Biochemist: An aspartate just ahead of a helix marks the site on our target, an anti-sigma-factor antagonist from Betaproteobacteria.

The target sequence is: MISHDVDNGIYRVKVEGEMTIYHALEHKQALLECLGHCTEMEINLSGVSEMDTTGFQLLVLAKREAEKIGRPMRLVKHSPATLEVMDLFHMAAYFGDPVVMP

The 91-residue minibinder starts as: SEEERIEKRARDMLSKEDLGLFENEITKVLSVKRGEKERELVVEFIDKNGNEREIAVRYVVRNKRPFITAYRYLDEEDDDEPKPYEEFLLQ

Structure prediction before any mutation:
Amino acid sequence: MISHDVDNGIYRVKVEGEMTIYHALEHKQALLECLGHCTEMEINLSGVSEMDTTGFQLLVLAKREAEKIGRPMRLVKHSPATLEVMDLFHMAAYFGDPVVMP
Amino acid sequence: SEEERIEKRARDMLSKEDLGLFENEITKVLSVKRGEKERELVVEFIDKNGNEREIAVRYVVRNKRPFITAYRYLDEEDDDEPKPYEEFLLQ
């Protein structure tokens, strides 16, 4: 499930549950809709129970789209599952900001 | 079998074209087994210039889940050393 709060154009997005191929279309649509309306997007992954390669690719796609339209995107929190994936792909730095543990 | 389900999941992660997760259009995914600890799939796709390309991707299994970790272009003659999959995603 993806939800968000808006604060002066800053979209504070939270992902809960599985971020995998089985939910990828739903998640893609939600993230890109938020990007289309935001001035900045923060993604909280602390509620993510499982992430696979497709979930990771989705974060890459969102980051690339954010860069293309000139709107900052960063990951603000992780779960054990998302940290495992970031370590596997050596990509924490790609998302720009320091990882903030809850 | 569990192995077949894991392989199908790996193939699905590569072949789900309607997600637009790749800047390239994947047209075909083949299975090529390399050994019990490493799995390899051959992927045919059309790149952003309209050229047909072919890569081998490797996946590992962690907690019964496949993770694609490396790739190698099969249509290049330079070096057959696999590269980290994240480099493919950033192209």

How do they meet?

Structural biologist: All the structures and binding effects we discuss are computed predictions, not measurements. That aspartate, target D52, touches binder R9, M13 and F67. The binder's second helix lies against target F56, F89, M91 and Y94.

Biochemist: Binder E23, in a loop, only grazes target R64. Would you tag the E23L variant better, worse or a tie?

Structural biologist: Worse, by prediction. The variant has no reliable pose, so contacts cannot tell us why.

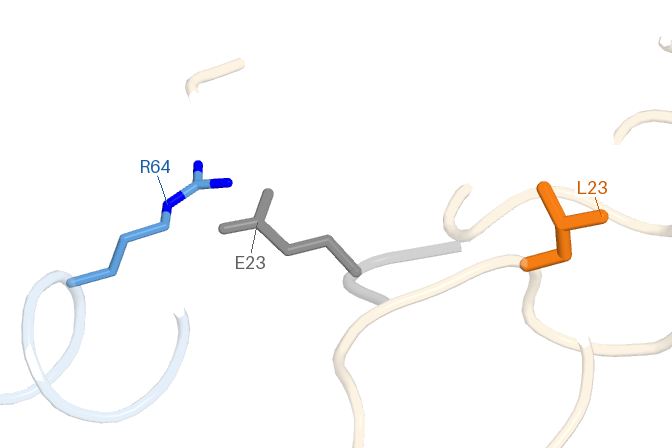
E23L overlaid on the earlier pose near target R64, with the old side chain gray, the new one orange and the target blue. Here and below, any dashes link polar atoms that lie close in one sampled model; the text follows the consensus of the predictions, so the two can differ.

Biochemist: Binder F22, in a loop, touches target Q57, and binder F67, on strand 4, rests on target D52 and L88. Say we make F22L/F67P. Gain, loss or no real change?

Structural biologist: A large predicted loss, with no dependable placement. Proline lacks an amide hydrogen and may distort the strand, but either mutation could be responsible.

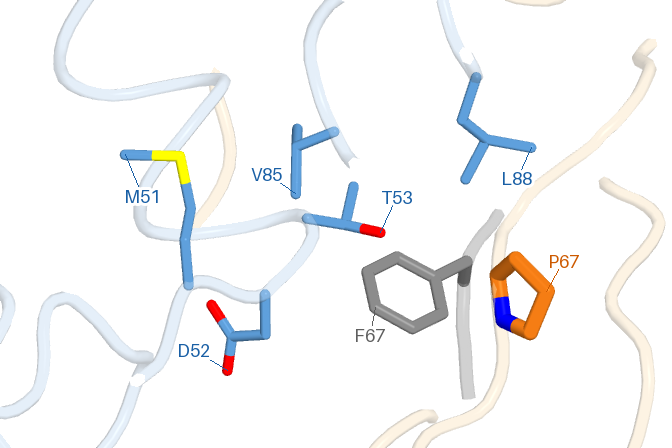
F67P overlaid on the earlier pose, with target D52, T53, V85 and L88.

Biochemist: Binder loop residue D79 has no steady target contact. Does D79E leave binding unchanged?

Structural biologist: Yes, essentially unchanged in the model. Glutamate keeps the charge and finds no partner either. The starting design remains the current lead.

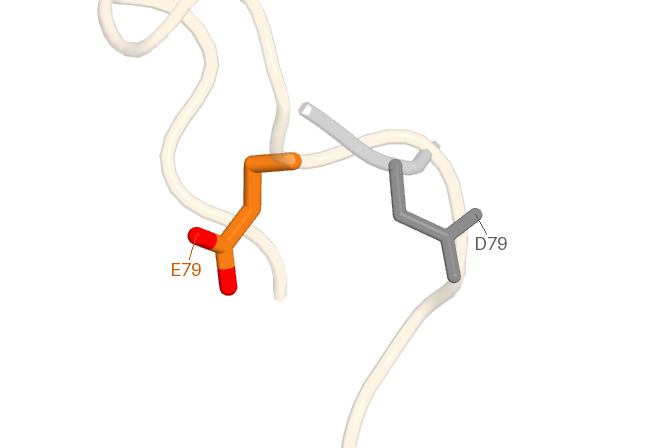
D79E, with no target residue close enough to draw.

Biochemist: Binder E52, on strand 3, has no lasting target contact, while E23 brushes target R64. Is E23L/E52K better, worse or a tie?

Structural biologist: Predicted to be far worse, and the pose is uncertain. The drop exceeds that of E23L alone, suggesting that the charge reversal adds harm.

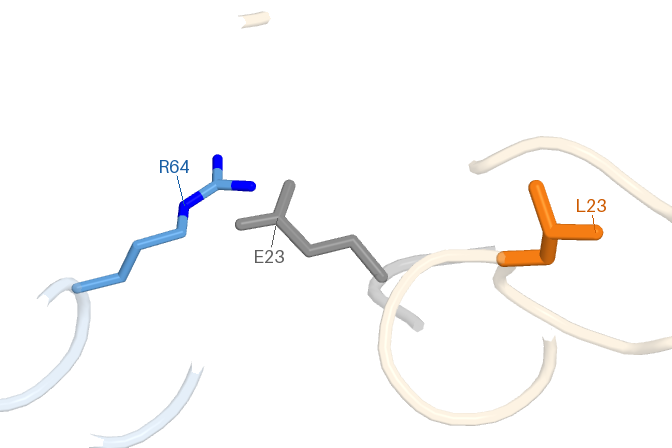
E23L superimposed on the earlier pose beside target R64.

Biochemist: Binder M13, on helix 1, lies against target I21, D52 and T53, and binder loop residue E17 has no steady partner. Suppose we introduce M13E/E17F. Gain, loss or neither?

Structural biologist: A large predicted gain, making this the current lead. Binder E13 still touches target I21 and D52, and hydrogen bonds to the backbone and side chain of target T54. A carboxylate suits the free amide groups at a helix's start, which may outweigh repulsion from target D52. Binder D12 also gains a hydrogen bond to target Y22. Binder F17 makes no steady contact, but neither mutation appears alone, so the credit belongs to the pair.

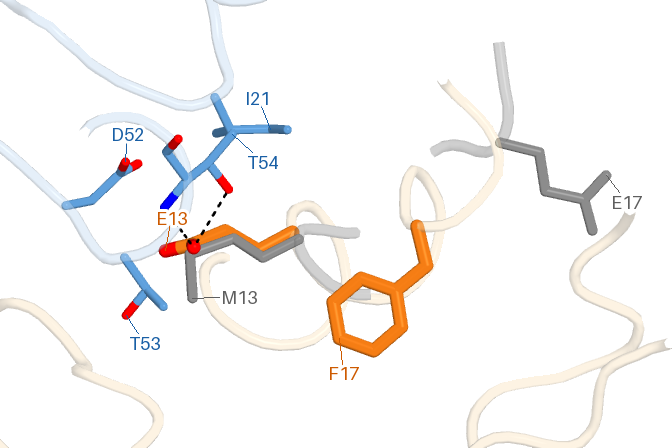
M13E/E17F with target I21, D52, T53 and T54.

Biochemist: Now binder loop residue L21 touches target K28. Binder E86, on helix 2, meets target F89 and M91 and hydrogen bonds to target H90. Does L21M/E86K leave binding unchanged?

Structural biologist: No, predicted binding goes down. Binder M21 has no steady contact, K86 keeps only target M91, and binder L19 and F22 lose contacts too. Both regions seem to loosen, so I cannot divide the blame.

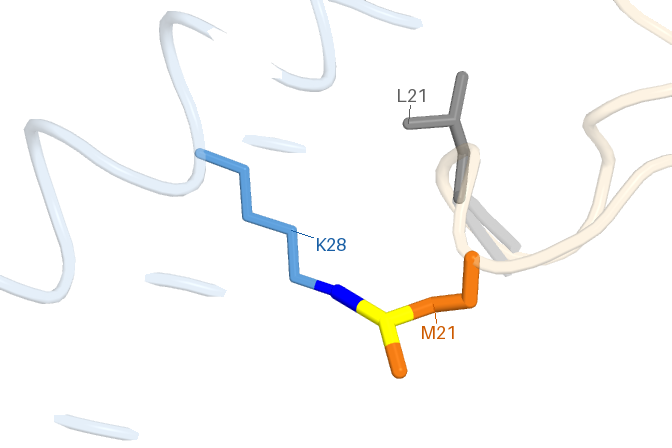
L21M near target K28, with the old binder overlaid on the new pose.

Biochemist: Binder E52 still has no steady partner on the target. How would you tag E52K alone: better, worse or tie?

Structural biologist: Far worse, as computed. The lysine finds no partner either, yet hydrogen bonds vanish between binder D12 and target Y22, and between binder E13 and target T54. Reversing the charge may indirectly shift helix 1.

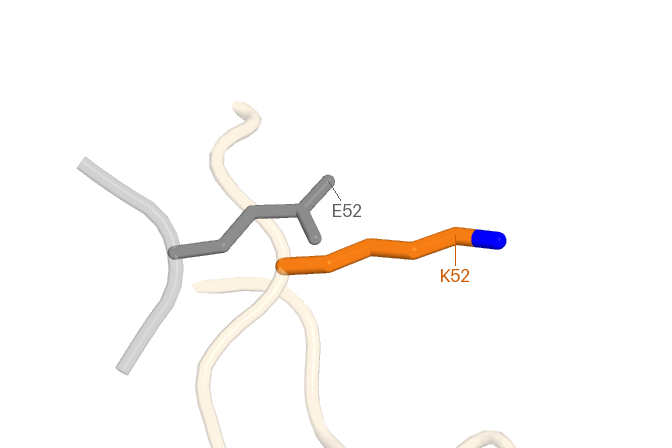
E52K, with no target residue within drawing range.

Biochemist: Binder R9, on helix 1, touches target Y22 and forms a salt bridge with target D52. Binder E23 now touches target L61 and pairs with target R64 and K68, close to target E65. Say we make R9L/E23R. Gain, loss or no real change?

Structural biologist: A large predicted loss, without a trustworthy pose. Leucine cannot keep a salt bridge, and arginine would face two positive side chains, so both mutations plausibly hurt.

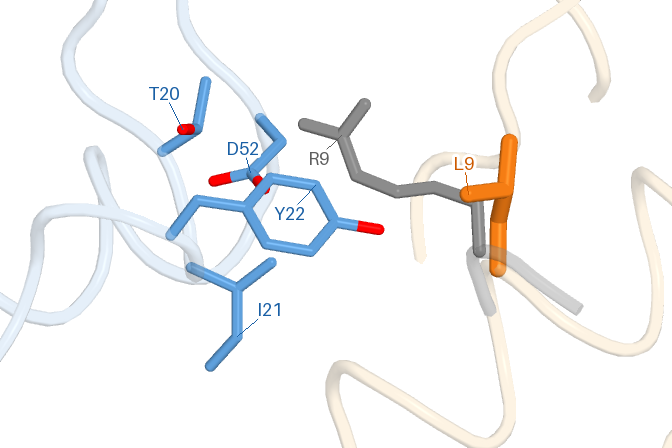
R9L with target T20, I21, Y22 and D52.

Biochemist: At the binder's C-terminus, L90 rests on target M91 and Y94, and both L90 and Q91 make backbone hydrogen bonds to target R64. Does L90F/Q91A leave binding unchanged?

Structural biologist: No, modelled binding falls. Binder F90 touches target V60, R64 and M91 but not Y94, binder A91 has no steady contact, and both hydrogen bonds disappear. Perhaps the altered tail seats less well.

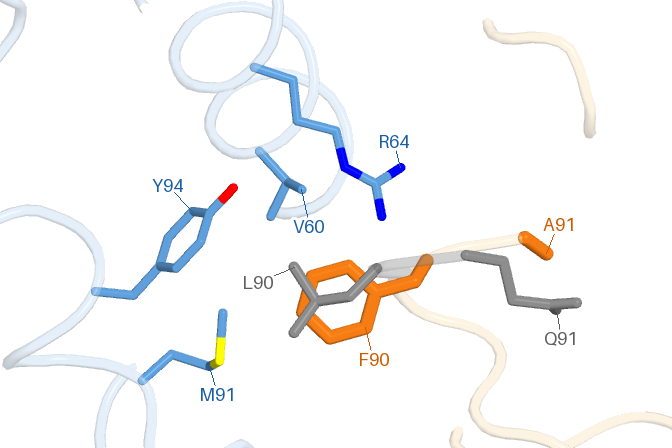
L90F/Q91A with target V60, R64, M91 and Y94.

Biochemist: In the current lead, binder E23 has those salt bridges to target R64 and K68. Is E23L on this background better, worse or a tie?

Structural biologist: Far worse in the prediction. Leucine holds no steady contact, and binder D12 and K16 let go of target Y22 and I21, respectively. In this background, the bridges may help position the binder.

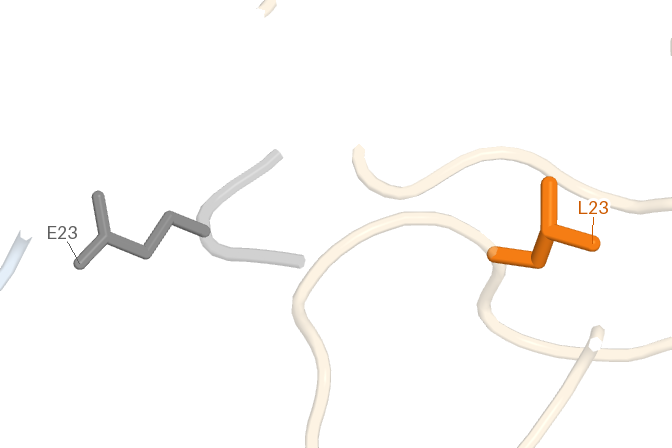
E23L, with the old binder overlaid on the new pose and no target residue near enough to draw.

Biochemist: Binder E44, on strand 2, has no steady target contact. Suppose we replace it along with the bridging E23, as E23L/E44T. Gain, loss or neither?

Structural biologist: A predicted gain, and this becomes the current lead. Neither new residue holds a target contact, though binder F22 picks up target L61. Since E23L alone hurts, E44T appears to make the difference, at least alongside L23. The contacts don't explain how.

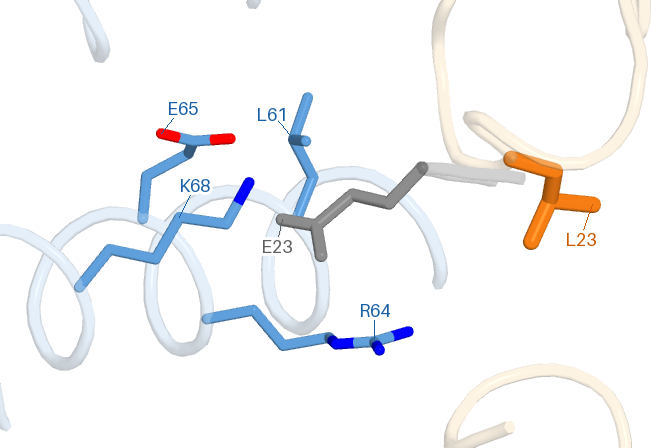
E23L with target L61, R64, E65 and K68.

Biochemist: Binder E86 sits against target F89 and M91. Does E86Q leave binding unchanged?

Structural biologist: No, predicted binding goes up, and E86Q joins the current lead. Glutamine keeps both contacts and hydrogen bonds to the backbone of target F89. Its amide can donate to a carbonyl, as a carboxylate cannot, which probably outweighs some packing lost elsewhere.

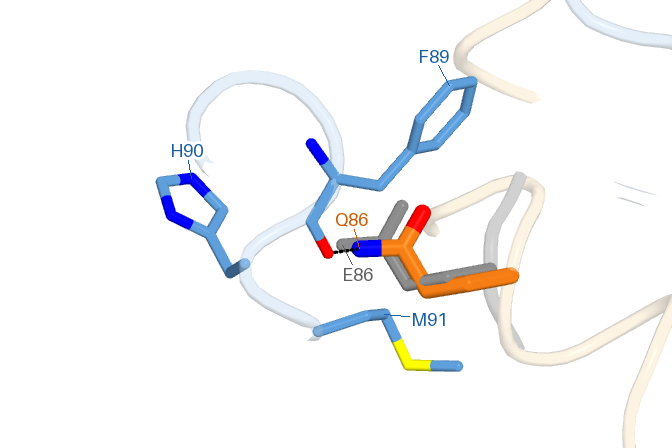
E86Q with target F89, H90 and M91.

Biochemist: Binder L21 now only skims target K28 and L61, and binder I68, on strand 4, makes a backbone hydrogen bond to target T53. Your tag for L21I/I68F: better, worse or tie?

Structural biologist: Worse, according to the model. Binder I21 reaches target Q57 and L58, and binder F68 keeps the hydrogen bond while leaning on target T53. But binder R9 loses target Y22 and D52, and binder E13 loses its bond to the target T53 backbone. The added packing may displace more valuable polar contacts.

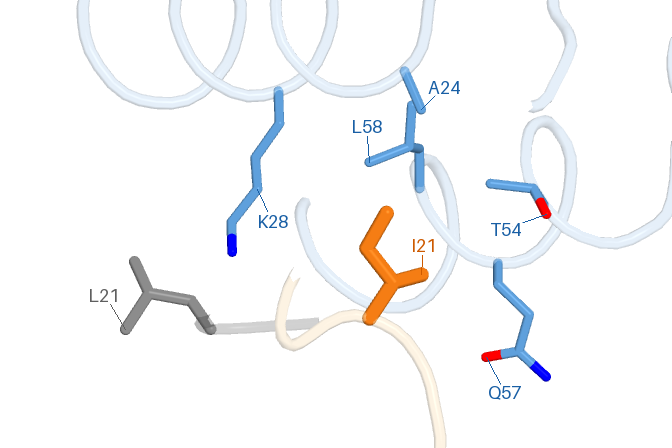
L21I with target K28, Q57 and L58, the old binder overlaid on the new pose.

Biochemist: Binder F67 covers target D52, V85 and L88, while L21 has only those glancing contacts. Say we make L21V/F67Q. Gain, loss or no real change?

Structural biologist: A large predicted loss. Binder V21 touches target K28. Binder Q67 hydrogen bonds to target M51 and T53, but no longer reaches target V85. Those bonds may poorly replace an aromatic ring on a hydrophobic surface, although L21V could contribute.

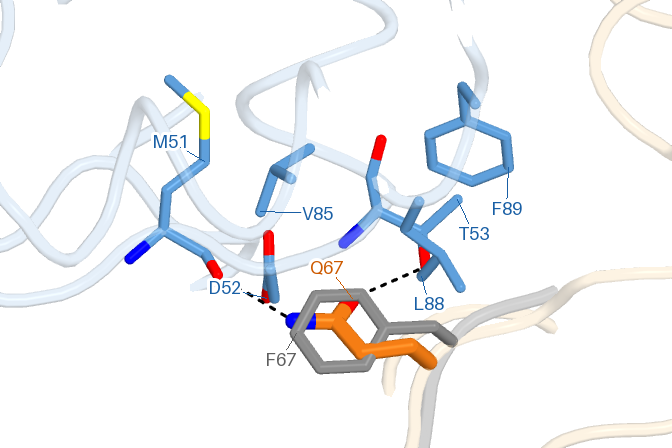
F67Q with target M51, D52, T53, V85 and L88.

Biochemist: Binder R65, on strand 4, forms a salt bridge with target E50. Does R65H leave binding unchanged?

Structural biologist: No, computed binding drops sharply. Histidine touches target E50 and hydrogen bonds to it, but is shorter and mostly neutral, so the missing salt bridge is the likely cost.

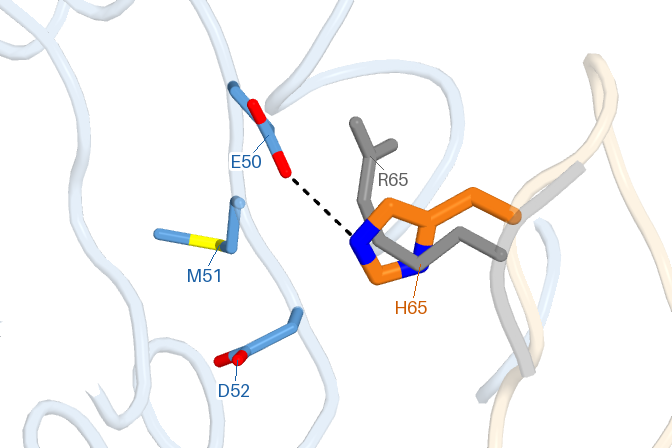
R65H with target E50, M51 and D52.

Biochemist: Binder loop residue N24 has no steady partner, and Q86 touches target F89 and M91, bonding to the former's backbone. Is N24L/Q86E better, worse or a tie?

Structural biologist: Predicted to be far worse. Binder L24 finds no partner, E86 retains only target M91, and binder R9 and F22 lose packing. Undoing E86Q probably explains part of this, while N24L's share is unknown.

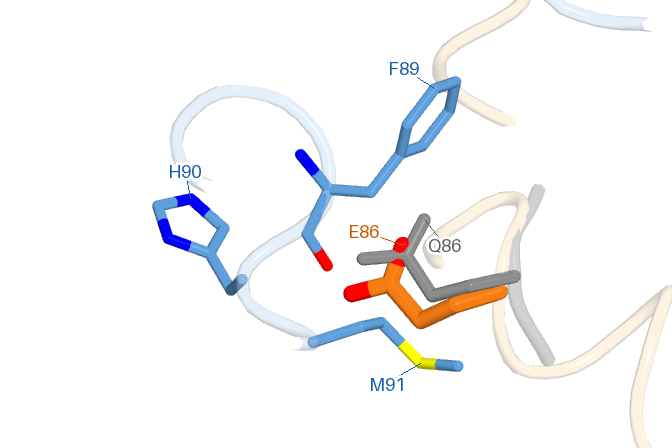
Q86E with target F89, H90 and M91.

Biochemist: Which design comes out best overall?

Structural biologist: The one carrying M13E/E17F/E23L/E44T/E86Q, which has a confidently modelled interface and is predicted to bind far better than the start.

Its sequence is: SEEERIEKRARDELSKFDLGLFLNEITKVLSVKRGEKERELVVTFIDKNGNEREIAVRYVVRNKRPFITAYRYLDEEDDDEPKPYQEFLLQ

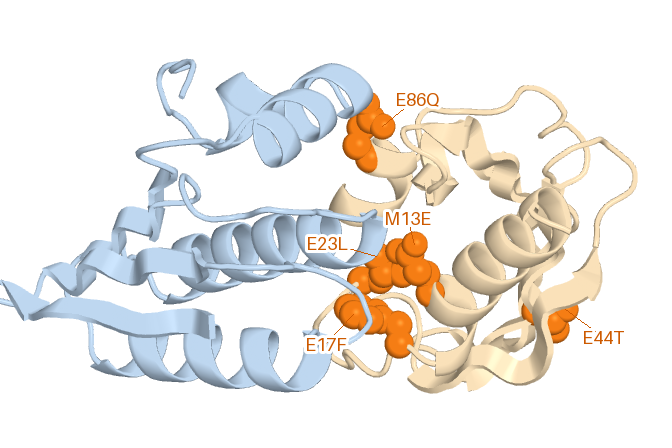
The final complex, target pale blue and binder pale orange, with side chains that differ from the start as orange spheres.

Biochemist: So what does this target want from a binder?

Structural biologist: The predictions favor arginines at binder positions 9 and 65, facing target D52 and E50, and glutamate at 13, introduced together with F17, at the helix start around target T54. They favor phenylalanine at binder 67 over target V85 and L88, glutamine at 86 for the target F89 backbone, and a tail whose L89 and L90 cover target F56, V60, M91 and Y94. Of these, only binder positions 65 and 86 are tested by single mutations.

They disfavor histidine at binder 65, lysine at 52, and leucine at 23 unless E44T accompanies it. Variants that replace binder F67, or add packing while losing polar anchors, also fare poorly in the models, so a new contact has to be weighed against whatever it displaces.